# Minibinder variants against a LuxR-family regulator

The target is a LuxR-family two-component transcriptional regulator from Enterobacteriaceae.

Target sequence: MEDVVYVIDDDDAYRLYVVKLLMAIGYQTFDFKNAEEFLSCPIVDHPSCLILEINTSDTNGFDVIEALKERGCTIPIIILTMTNSIPLCVQAMKAGVRDFLTKPVEPEQLINVVKDVLIEATNNFLEQQRIFELCKNYQALTRREKQTFELAINGLQNKQIASELGISEITVKVHRRRVMDKMQVRTLADLVHAAGTLQIGKSRCPPRKRY

Starting binder: SAERARRVREFFRESRRLLRENGHTPDELEERLSAAGYTPEQPDASFQSPRRFRRFMRTLRRILRRR

Backbone model:
Amino acid sequence: MEDVVYVIDDDDAYRLYVVKLLMAIGYQTFDFKNAEEFLSCPIVDHPSCLILEINTSDTNGFDVIEALKERGCTIPIIILTMTNSIPLCVQAMKAGVRDFLTKPVEPEQLINVVKDVLIEATNNFLEQQRIFELCKNYQALTRREKQTFELAINGLQNKQIASELGISEITVKVHRRRVMDKMQVRTLADLVHAAGTLQIGKSRCPPRKRY
Amino acid sequence: SAERARRVREFFRESRRLLRENGHTPDELEERLSAAGYTPEQPDASFQSPRRFRRFMRTLRRILRRR
């Protein structure tokens, strides 16, 4: 499946021009005349980016960016617009936009920006897939396996884990092996990395309450 | 013009890079530009000539590399 480029622009002629340019170099392109059409369609499960005209007749394009954030969508965004004021550039930076281009854009410039942005999108997509798989594996752990996982990543030895949980060391060894198998890791170091990615794990000695 | 468009994009990209490298926010960009004597309209005027733009970009790099 080719990398995907979404295009939002209410100028039919310019939108078609961009679509043709990107399709000619091998991207799958989906175009929309307004934000409502775009937001009504699901984002493909593949590395993608959005080319966005910020000034349309019906909506403020920054509202599209906020809607994507609310949905947890992290696709990188390229602004391509007629207006090139510095306040607009600063607003785009605050919105987390990846690049800011002014119409008319040189074909090679647009192609190169899209290529660079899609490298980032691919890296983000792969990382999100890895996080999803880790979350899925963690949720497959039993309650005792999760308890064993948390104590192990905090540096407790099997005897200490057994004491904390009120179970035998042999049972702890079984739980640790099952945790390693379900989390698909072979070393404690890898398990700690997985915990960090999932934002699991706390200090073994949480701060004492102060009055 | 095409030259102005290139300068605006250079400003956007360089500012984004410097903010990320130095741990600053976009709000800090506005504050630091204002402290250096640049209002929102004055940066636009700086983009009209190559000499003014180069001076503006040197200032931008200096103010964003500070803690």

All structures and binding outcomes here are computed predictions, not measurements.

## Round 1: R13K/F47P

Problem: Does R13K/F47P help, hurt or leave binding alone?

Solution: It hurts predicted binding badly. The starting binder's Arg13 forms a salt bridge with target Asp99, and its Phe47 rests against target Ile86. The variant cannot be placed reliably, so its contacts are unknown, though proline may disrupt helix 3. The start remains the incumbent, the best design so far.

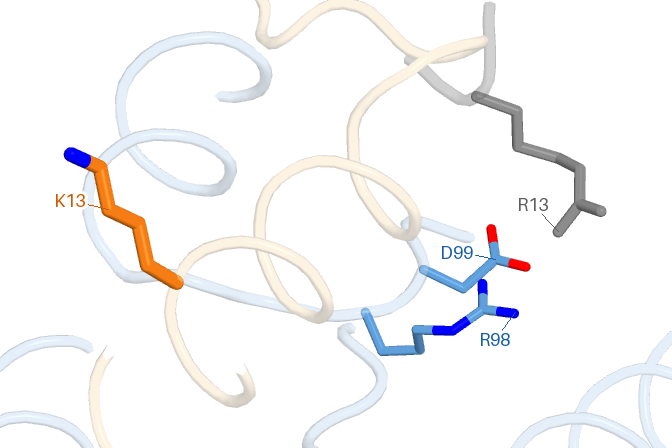
R13K overlaid on the incumbent's pose near target Arg98 and Asp99, with the old side chain gray, the new one orange and target residues blue. In every panel, a dashed line is a polar contact in that particular model; some don't hold up in repeat predictions, and the text doesn't count them.

## Round 2: F11M/R13N

Problem: Is F11M/R13N bad news for binding?

Solution: Yes, predicted binding suffers. Binder Met11 meets target Ile86 and Cys89, as phenylalanine did, but the short, neutral Asn13 loses the salt bridge to target Asp99. Losing either the ring or the charge could be responsible. The incumbent stays.

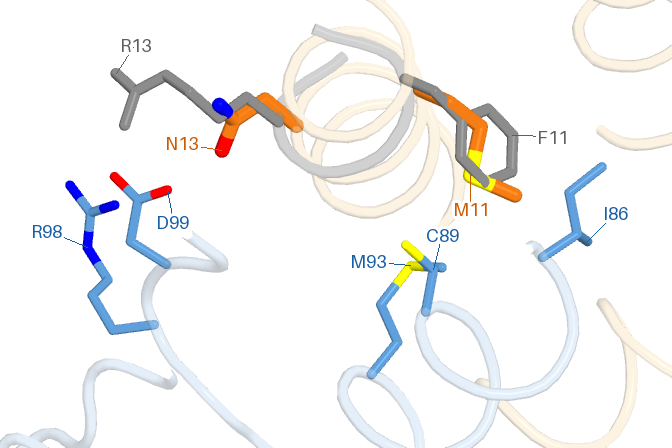
F11M/R13N beside target Ile86, Cys89, Met93, Arg98 and Asp99.

## Round 3: R9N/E30W

Problem: What is the effect of R9N/E30W?

Solution: Neutral, as modelled. Binder Asn9 replaces a salt bridge to target Asp99 with hydrogen bonds to that residue and the target's Phe100 backbone. Binder Trp30 gives up the bridge to target Lys94 and only grazes target Val90. Gains and losses may cancel, and neither change is kept.

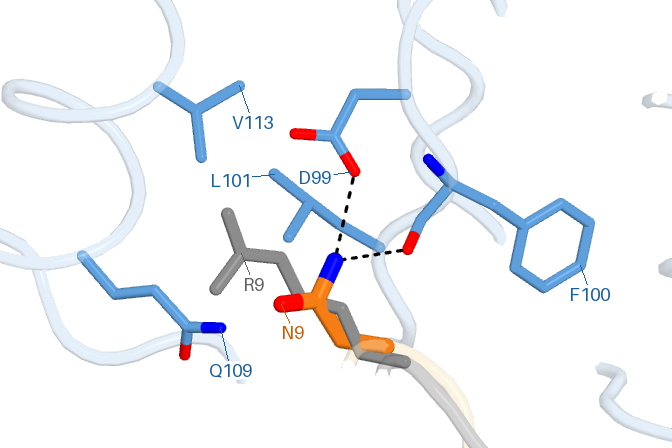
R9N among target Asp99, Phe100, Leu101 and Gln109.

## Round 4: R4S/P26I

Problem: Would the R4S/P26I variant lose grip on the target?

Solution: Yes, its predicted grip loosens. Binder Ser4 still hydrogen-bonds to target Asn84, but lacks arginine's packing and backbone bond there. In helix 2, Ile26 touches target Met93 and Lys94 just as proline did, so any cost of that change is not evident in its contacts. The incumbent stays.

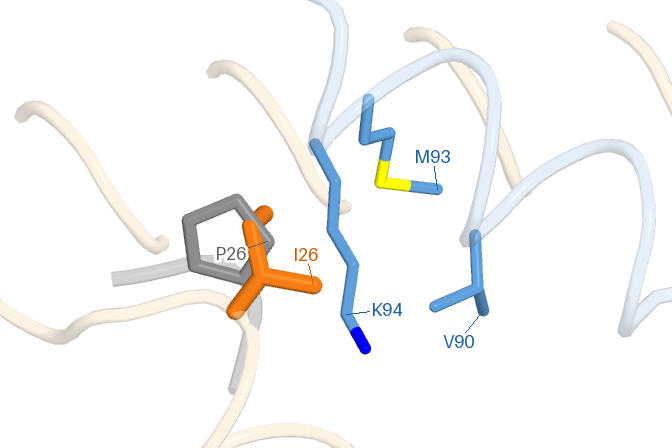
P26I beside target Val90, Met93 and Lys94.

## Round 5: F12I/S15F

Problem: What would you expect from F12I/S15F?

Solution: Expect much weaker binding. Binder Phe12 spans a target patch that includes Cys89, Met93, Val97 and Phe100, whereas Ile12 reaches only Asn84, Cys89 and Phe100. Binder Phe15 extends serine's contact with target Met93 to Cys89 and Val90, and the pose shifts, breaking binder Arg4's hydrogen bonds to target Asn84. The added bulk may displace helix 1. Neither change is kept.

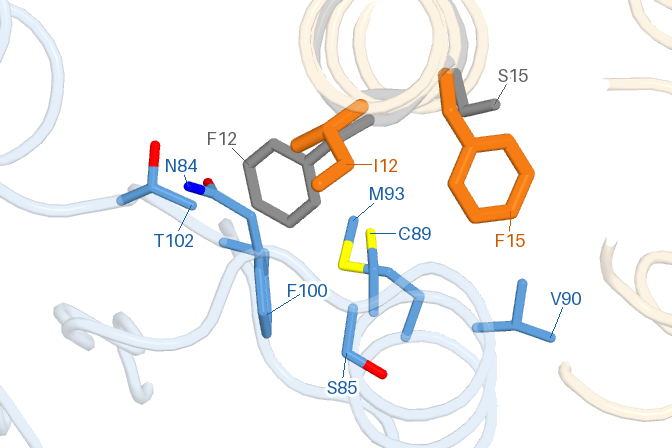
F12I/S15F near target Cys89, Met93 and Phe100, with the old binder overlaid on the new pose.

## Round 6: R16Y/D44Y

Problem: How would R16Y/D44Y alter the interaction?

Solution: It is predicted to weaken it greatly. Binder position 16 leaves the like-charged target Arg98 for Met93, while Tyr44 loses aspartate's contact with target Ile86. Any relief from charge repulsion appears to be outweighed, and the incumbent stays.

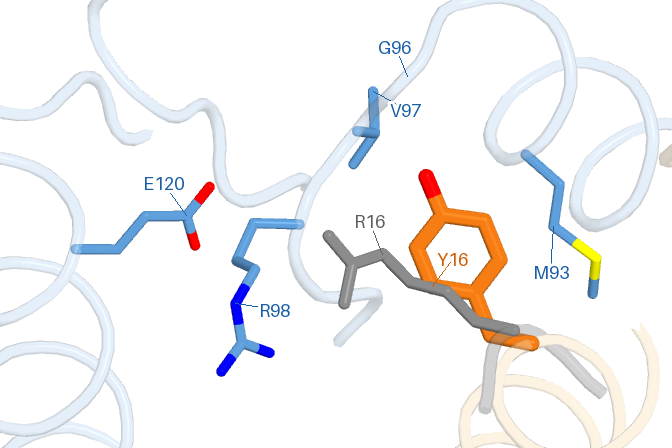
R16Y near target Met93, Arg98 and Glu120.

## Round 7: R4Q/R9H

Problem: Does R4Q/R9H help, hurt or leave binding alone?

Solution: It helps predicted binding. Binder His9 stays against target Leu101 and trades the salt bridge for hydrogen bonds to target Asp99 and Gln109. Binder Gln4 now only brushes target Asn84, while Arg13 gains a bridge to target Asp116. A compact hydrogen-bonding side chain may suit position 9, although neither change is tested alone. This variant becomes the incumbent.

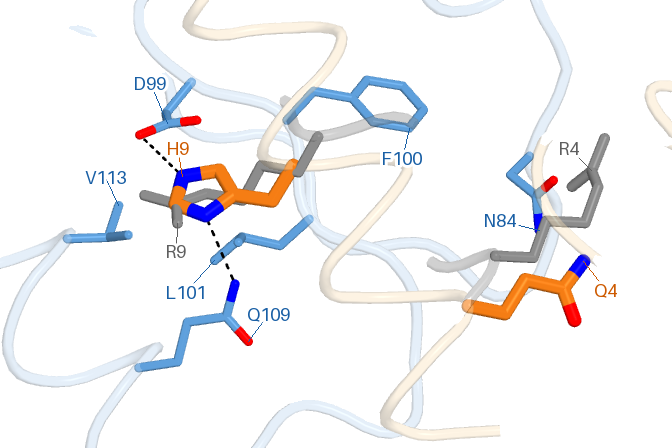
R4Q/R9H with target Asn84, Asp99, Leu101 and Gln109.

## Round 8: F11I/F12A

Problem: Is F11I/F12A bad news for binding?

Solution: Yes, predicted binding suffers severely. Binder Ile11 keeps target Ile86 but loses Cys89 and Met93. Binder Ala12 hardly reaches the patch phenylalanine covered, and the pose shifts. Shrinking both neighbours probably leaves too little hydrophobic surface buried. The incumbent stays.

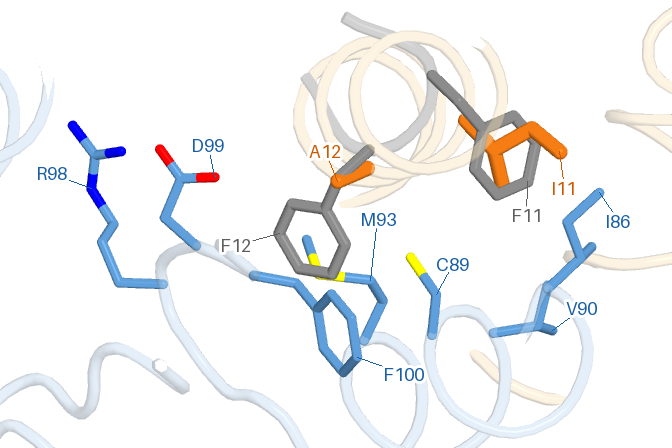
F11I/F12A facing target Ile86, Cys89, Met93 and Phe100.

## Round 9: A5K/P26L

Problem: What is the effect of A5K/P26L?

Solution: Negative, and strongly so in the prediction. Binder Lys5 keeps alanine's contact with target Thr102 and adds hydrogen bonds to the target backbone at Lys103 and Pro104. Binder Leu26 retains proline's partners, target Met93 and Lys94. These contacts do not explain the drop. Neither change is kept.

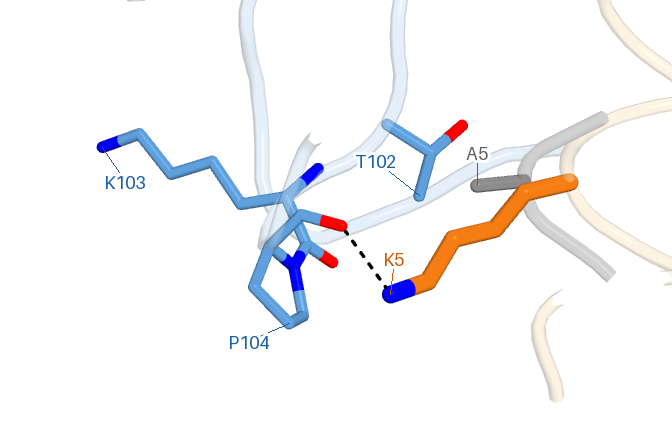
A5K beside target Thr102, Lys103 and Pro104.

## Round 10: D27E/P43L

Problem: Would the D27E/P43L variant lose grip on the target?

Solution: No, its predicted grip tightens. The incumbent's Pro43 has no lasting target contact, whereas Leu43 reaches target Ile86. Binder Glu27 lies against target Lys94 without aspartate's salt bridge. Extra hydrophobic cover from helix 3 is a plausible reason, though both changes may contribute. This variant becomes the incumbent.

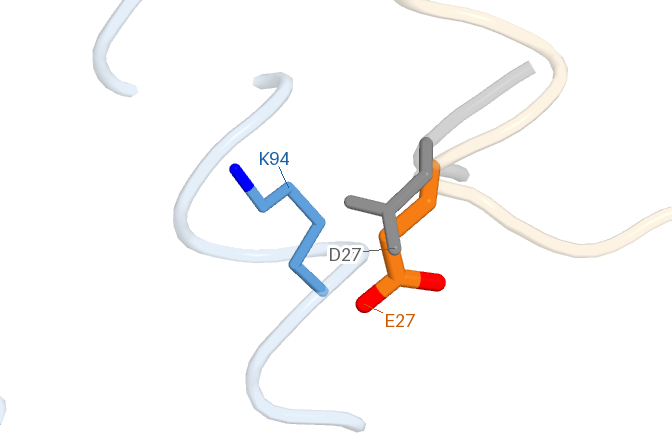
D27E beside target Lys94.

## Round 11: A5K/L43F

Problem: What would you expect from A5K/L43F?

Solution: Expect weaker binding. Binder Phe43 meets target Ile86 as leucine did, and Lys5 keeps target Thr102 while adding a hydrogen bond to the target's Pro104 backbone. Both variants carrying Lys5 fare worse, perhaps because confining a long, charged side chain costs more than its bonds return. The incumbent stays.

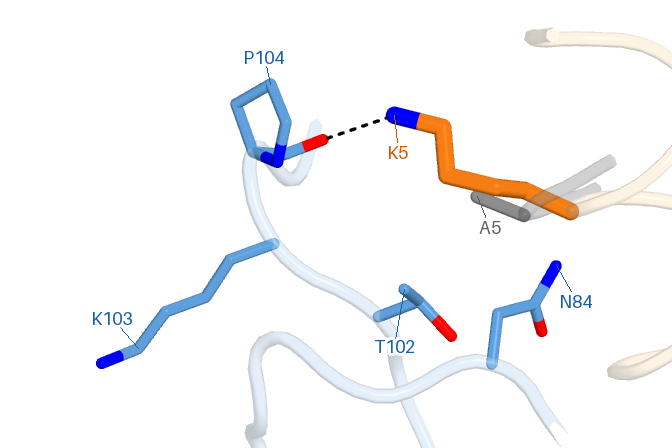
A5K near target Asn84, Thr102 and Pro104.

## Round 12: L19E/P40K

Problem: How would L19E/P40K alter the interaction?

Solution: It is predicted to weaken it. Binder Glu19 loses leucine's light touch on target Met93, while Lys40 engages target Pro87 more fully than proline did. Placing charges near these nonpolar residues may be unfavorable, or the binder's own fold may suffer. Neither change is kept.

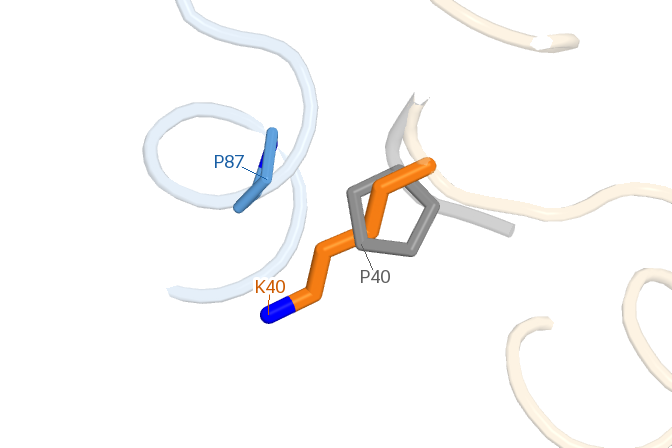
P40K beside target Pro87.

## Round 13: R16I/E30G

Problem: Does R16I/E30G help, hurt or leave binding alone?

Solution: It hurts predicted binding. The incumbent's Arg16 lies along target Arg98 and forms a salt bridge with target Glu120, and Ile16 exchanges both for target Met93. Binder Gly30 loses glutamate's contacts with target Val90 and Lys94, and may also loosen helix 2. The incumbent stays.

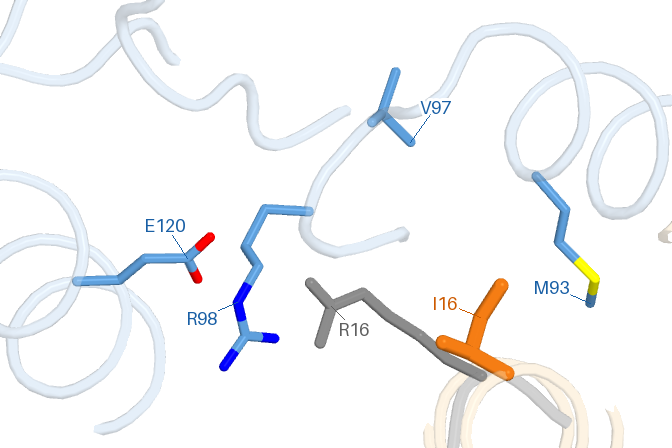
R16I near target Met93, Arg98 and Glu120.

## Round 14: F11Y/R16E

Problem: Is F11Y/R16E bad news for binding?

Solution: Yes, predicted binding falls sharply. Binder Tyr11 keeps target Ile86, Cys89 and Met93 but loses Val90. Binder Glu16 gives up target Arg98 and Glu120 and merely skims Met93. A hydroxyl in a nonpolar patch and a reversed charge could each be costly. Neither change is kept.

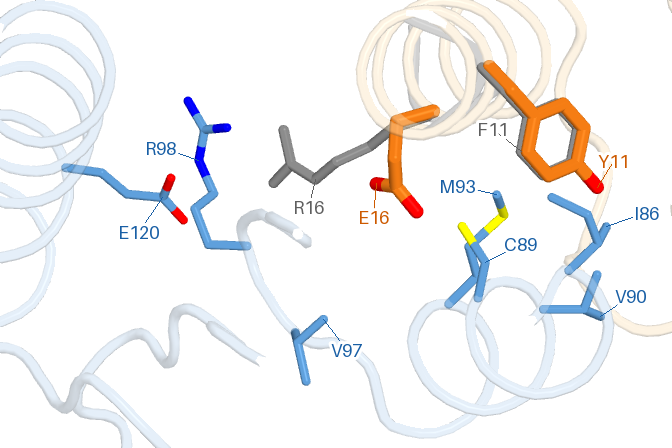
F11Y/R16E with target Ile86, Val90, Met93, Arg98 and Glu120.

## Round 15: S15A/R16W

Problem: What is the effect of S15A/R16W?

Solution: Neutral, by prediction. Binder Ala15 touches target Met93 as serine did, and Trp16 joins it there, leaving target Arg98 and Glu120. Nonpolar contact may offset the lost salt bridge, so arginine seems replaceable in this pairing. The incumbent stays.

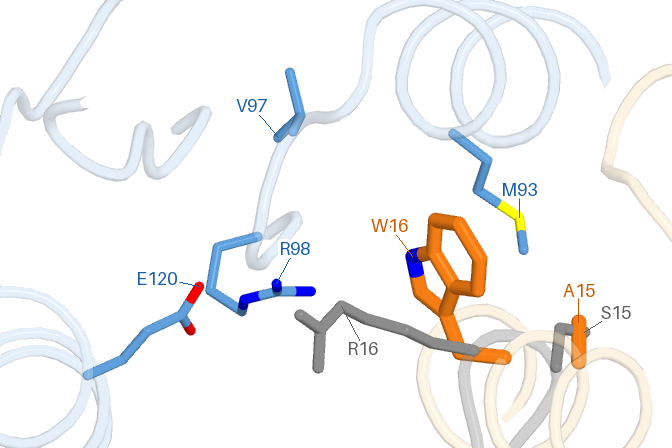
S15A/R16W near target Met93, Val97, Arg98 and Glu120.

## Round 16: F12V/F47I

Problem: Would the F12V/F47I variant lose grip on the target?

Solution: No, its modelled grip tightens. Binder Val12 keeps target Cys89, Met93 and Phe100 while releasing Val97, Arg98 and Asp99. Binder Ile47 holds target Ile86 and adds Asn84, which also gains contacts from binder Gln4, Ala5 and Val8. The smaller side chains may let the binder settle toward Asn84, even though its His9 and Arg13 lose their bonds to target Asp99. This variant becomes the incumbent.

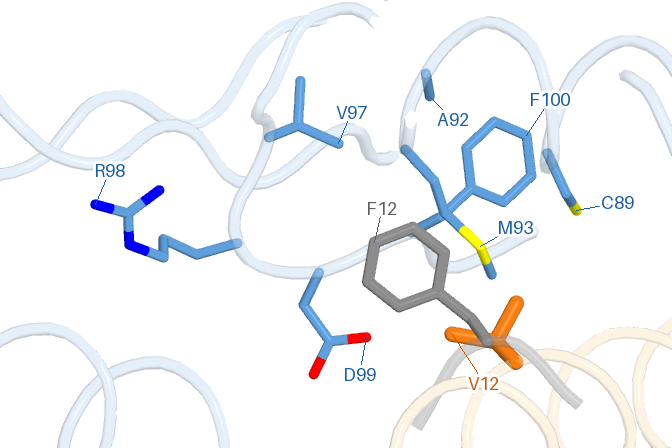
F12V facing target Cys89, Met93, Val97 and Phe100.

## Round 17: A2T/E27Q

Problem: What would you expect from A2T/E27Q?

Solution: Expect roughly unchanged binding. Binder Thr2, like alanine, scarcely reaches target Pro104. Binder Gln27 hydrogen-bonds to target Lys94 where glutamate simply rested against it, suggesting that position 27 need not be charged. Neither change is kept.

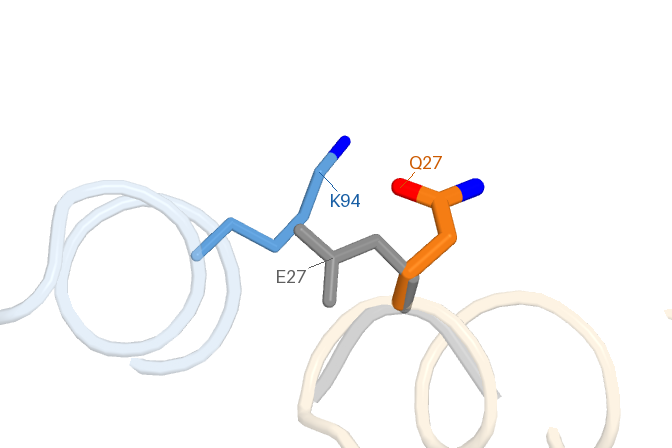
E27Q beside target Lys94.

## The final design: R4Q/R9H/F12V/D27E/P43L/F47I

The round 16 variant is the best overall and is predicted to bind far better than the start, with a confidently modelled interface.

Final binder: SAEQARRVHEFVRESRRLLRENGHTPEELEERLSAAGYTPEQLDASIQSPRRFRRFMRTLRRILRRR

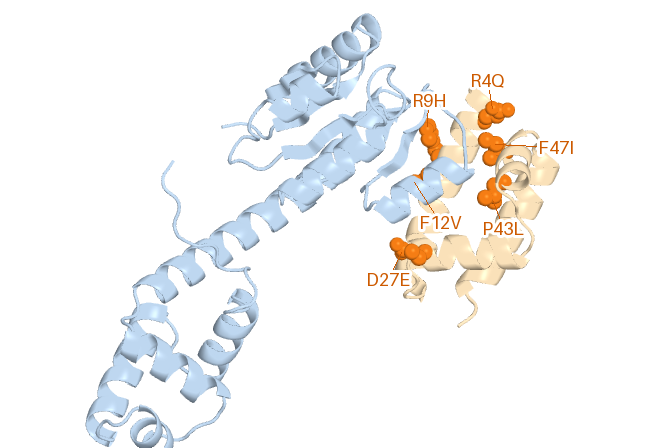
The final complex, with the target pale blue, the binder pale orange and side chains that differ from the start as orange spheres.

## What this target wants from a binder

Every change comes paired with another, so preferences at single positions are inferences. The predictions favor hydrophobic cover over target Ile86, Cys89, Val90, Met93 and Phe100. The binder supplies it with Val8, Phe11 and Val12 in helix 1, and Leu43 and Ile47 in helix 3. Bigger is not always better, since Val12 with Ile47 outperforms two phenylalanines.

Around that core, the predictions favor binder Gln4 and a small Ala5 beside target Asn84, and a compact, polar His9 near target Leu101, Thr102 and Gln109. They also favor keeping binder Pro26 against target Met93, Glu30 paired with target Lys94, Asp44 hydrogen-bonded to target Ser85, and Arg16 along target Arg98, although tryptophan is tolerated at 16 or 30 in the pairings tried.

In the binder, the predictions argue against replacing Phe11 or Pro26, shrinking positions 11 and 12 together, or adding charges at 19 and 40 together. Lysine at 5, a bulky ring at 15 or 44, glutamate at 16, glycine at 30 and proline at 47 likewise appear only in variants predicted to bind more weakly.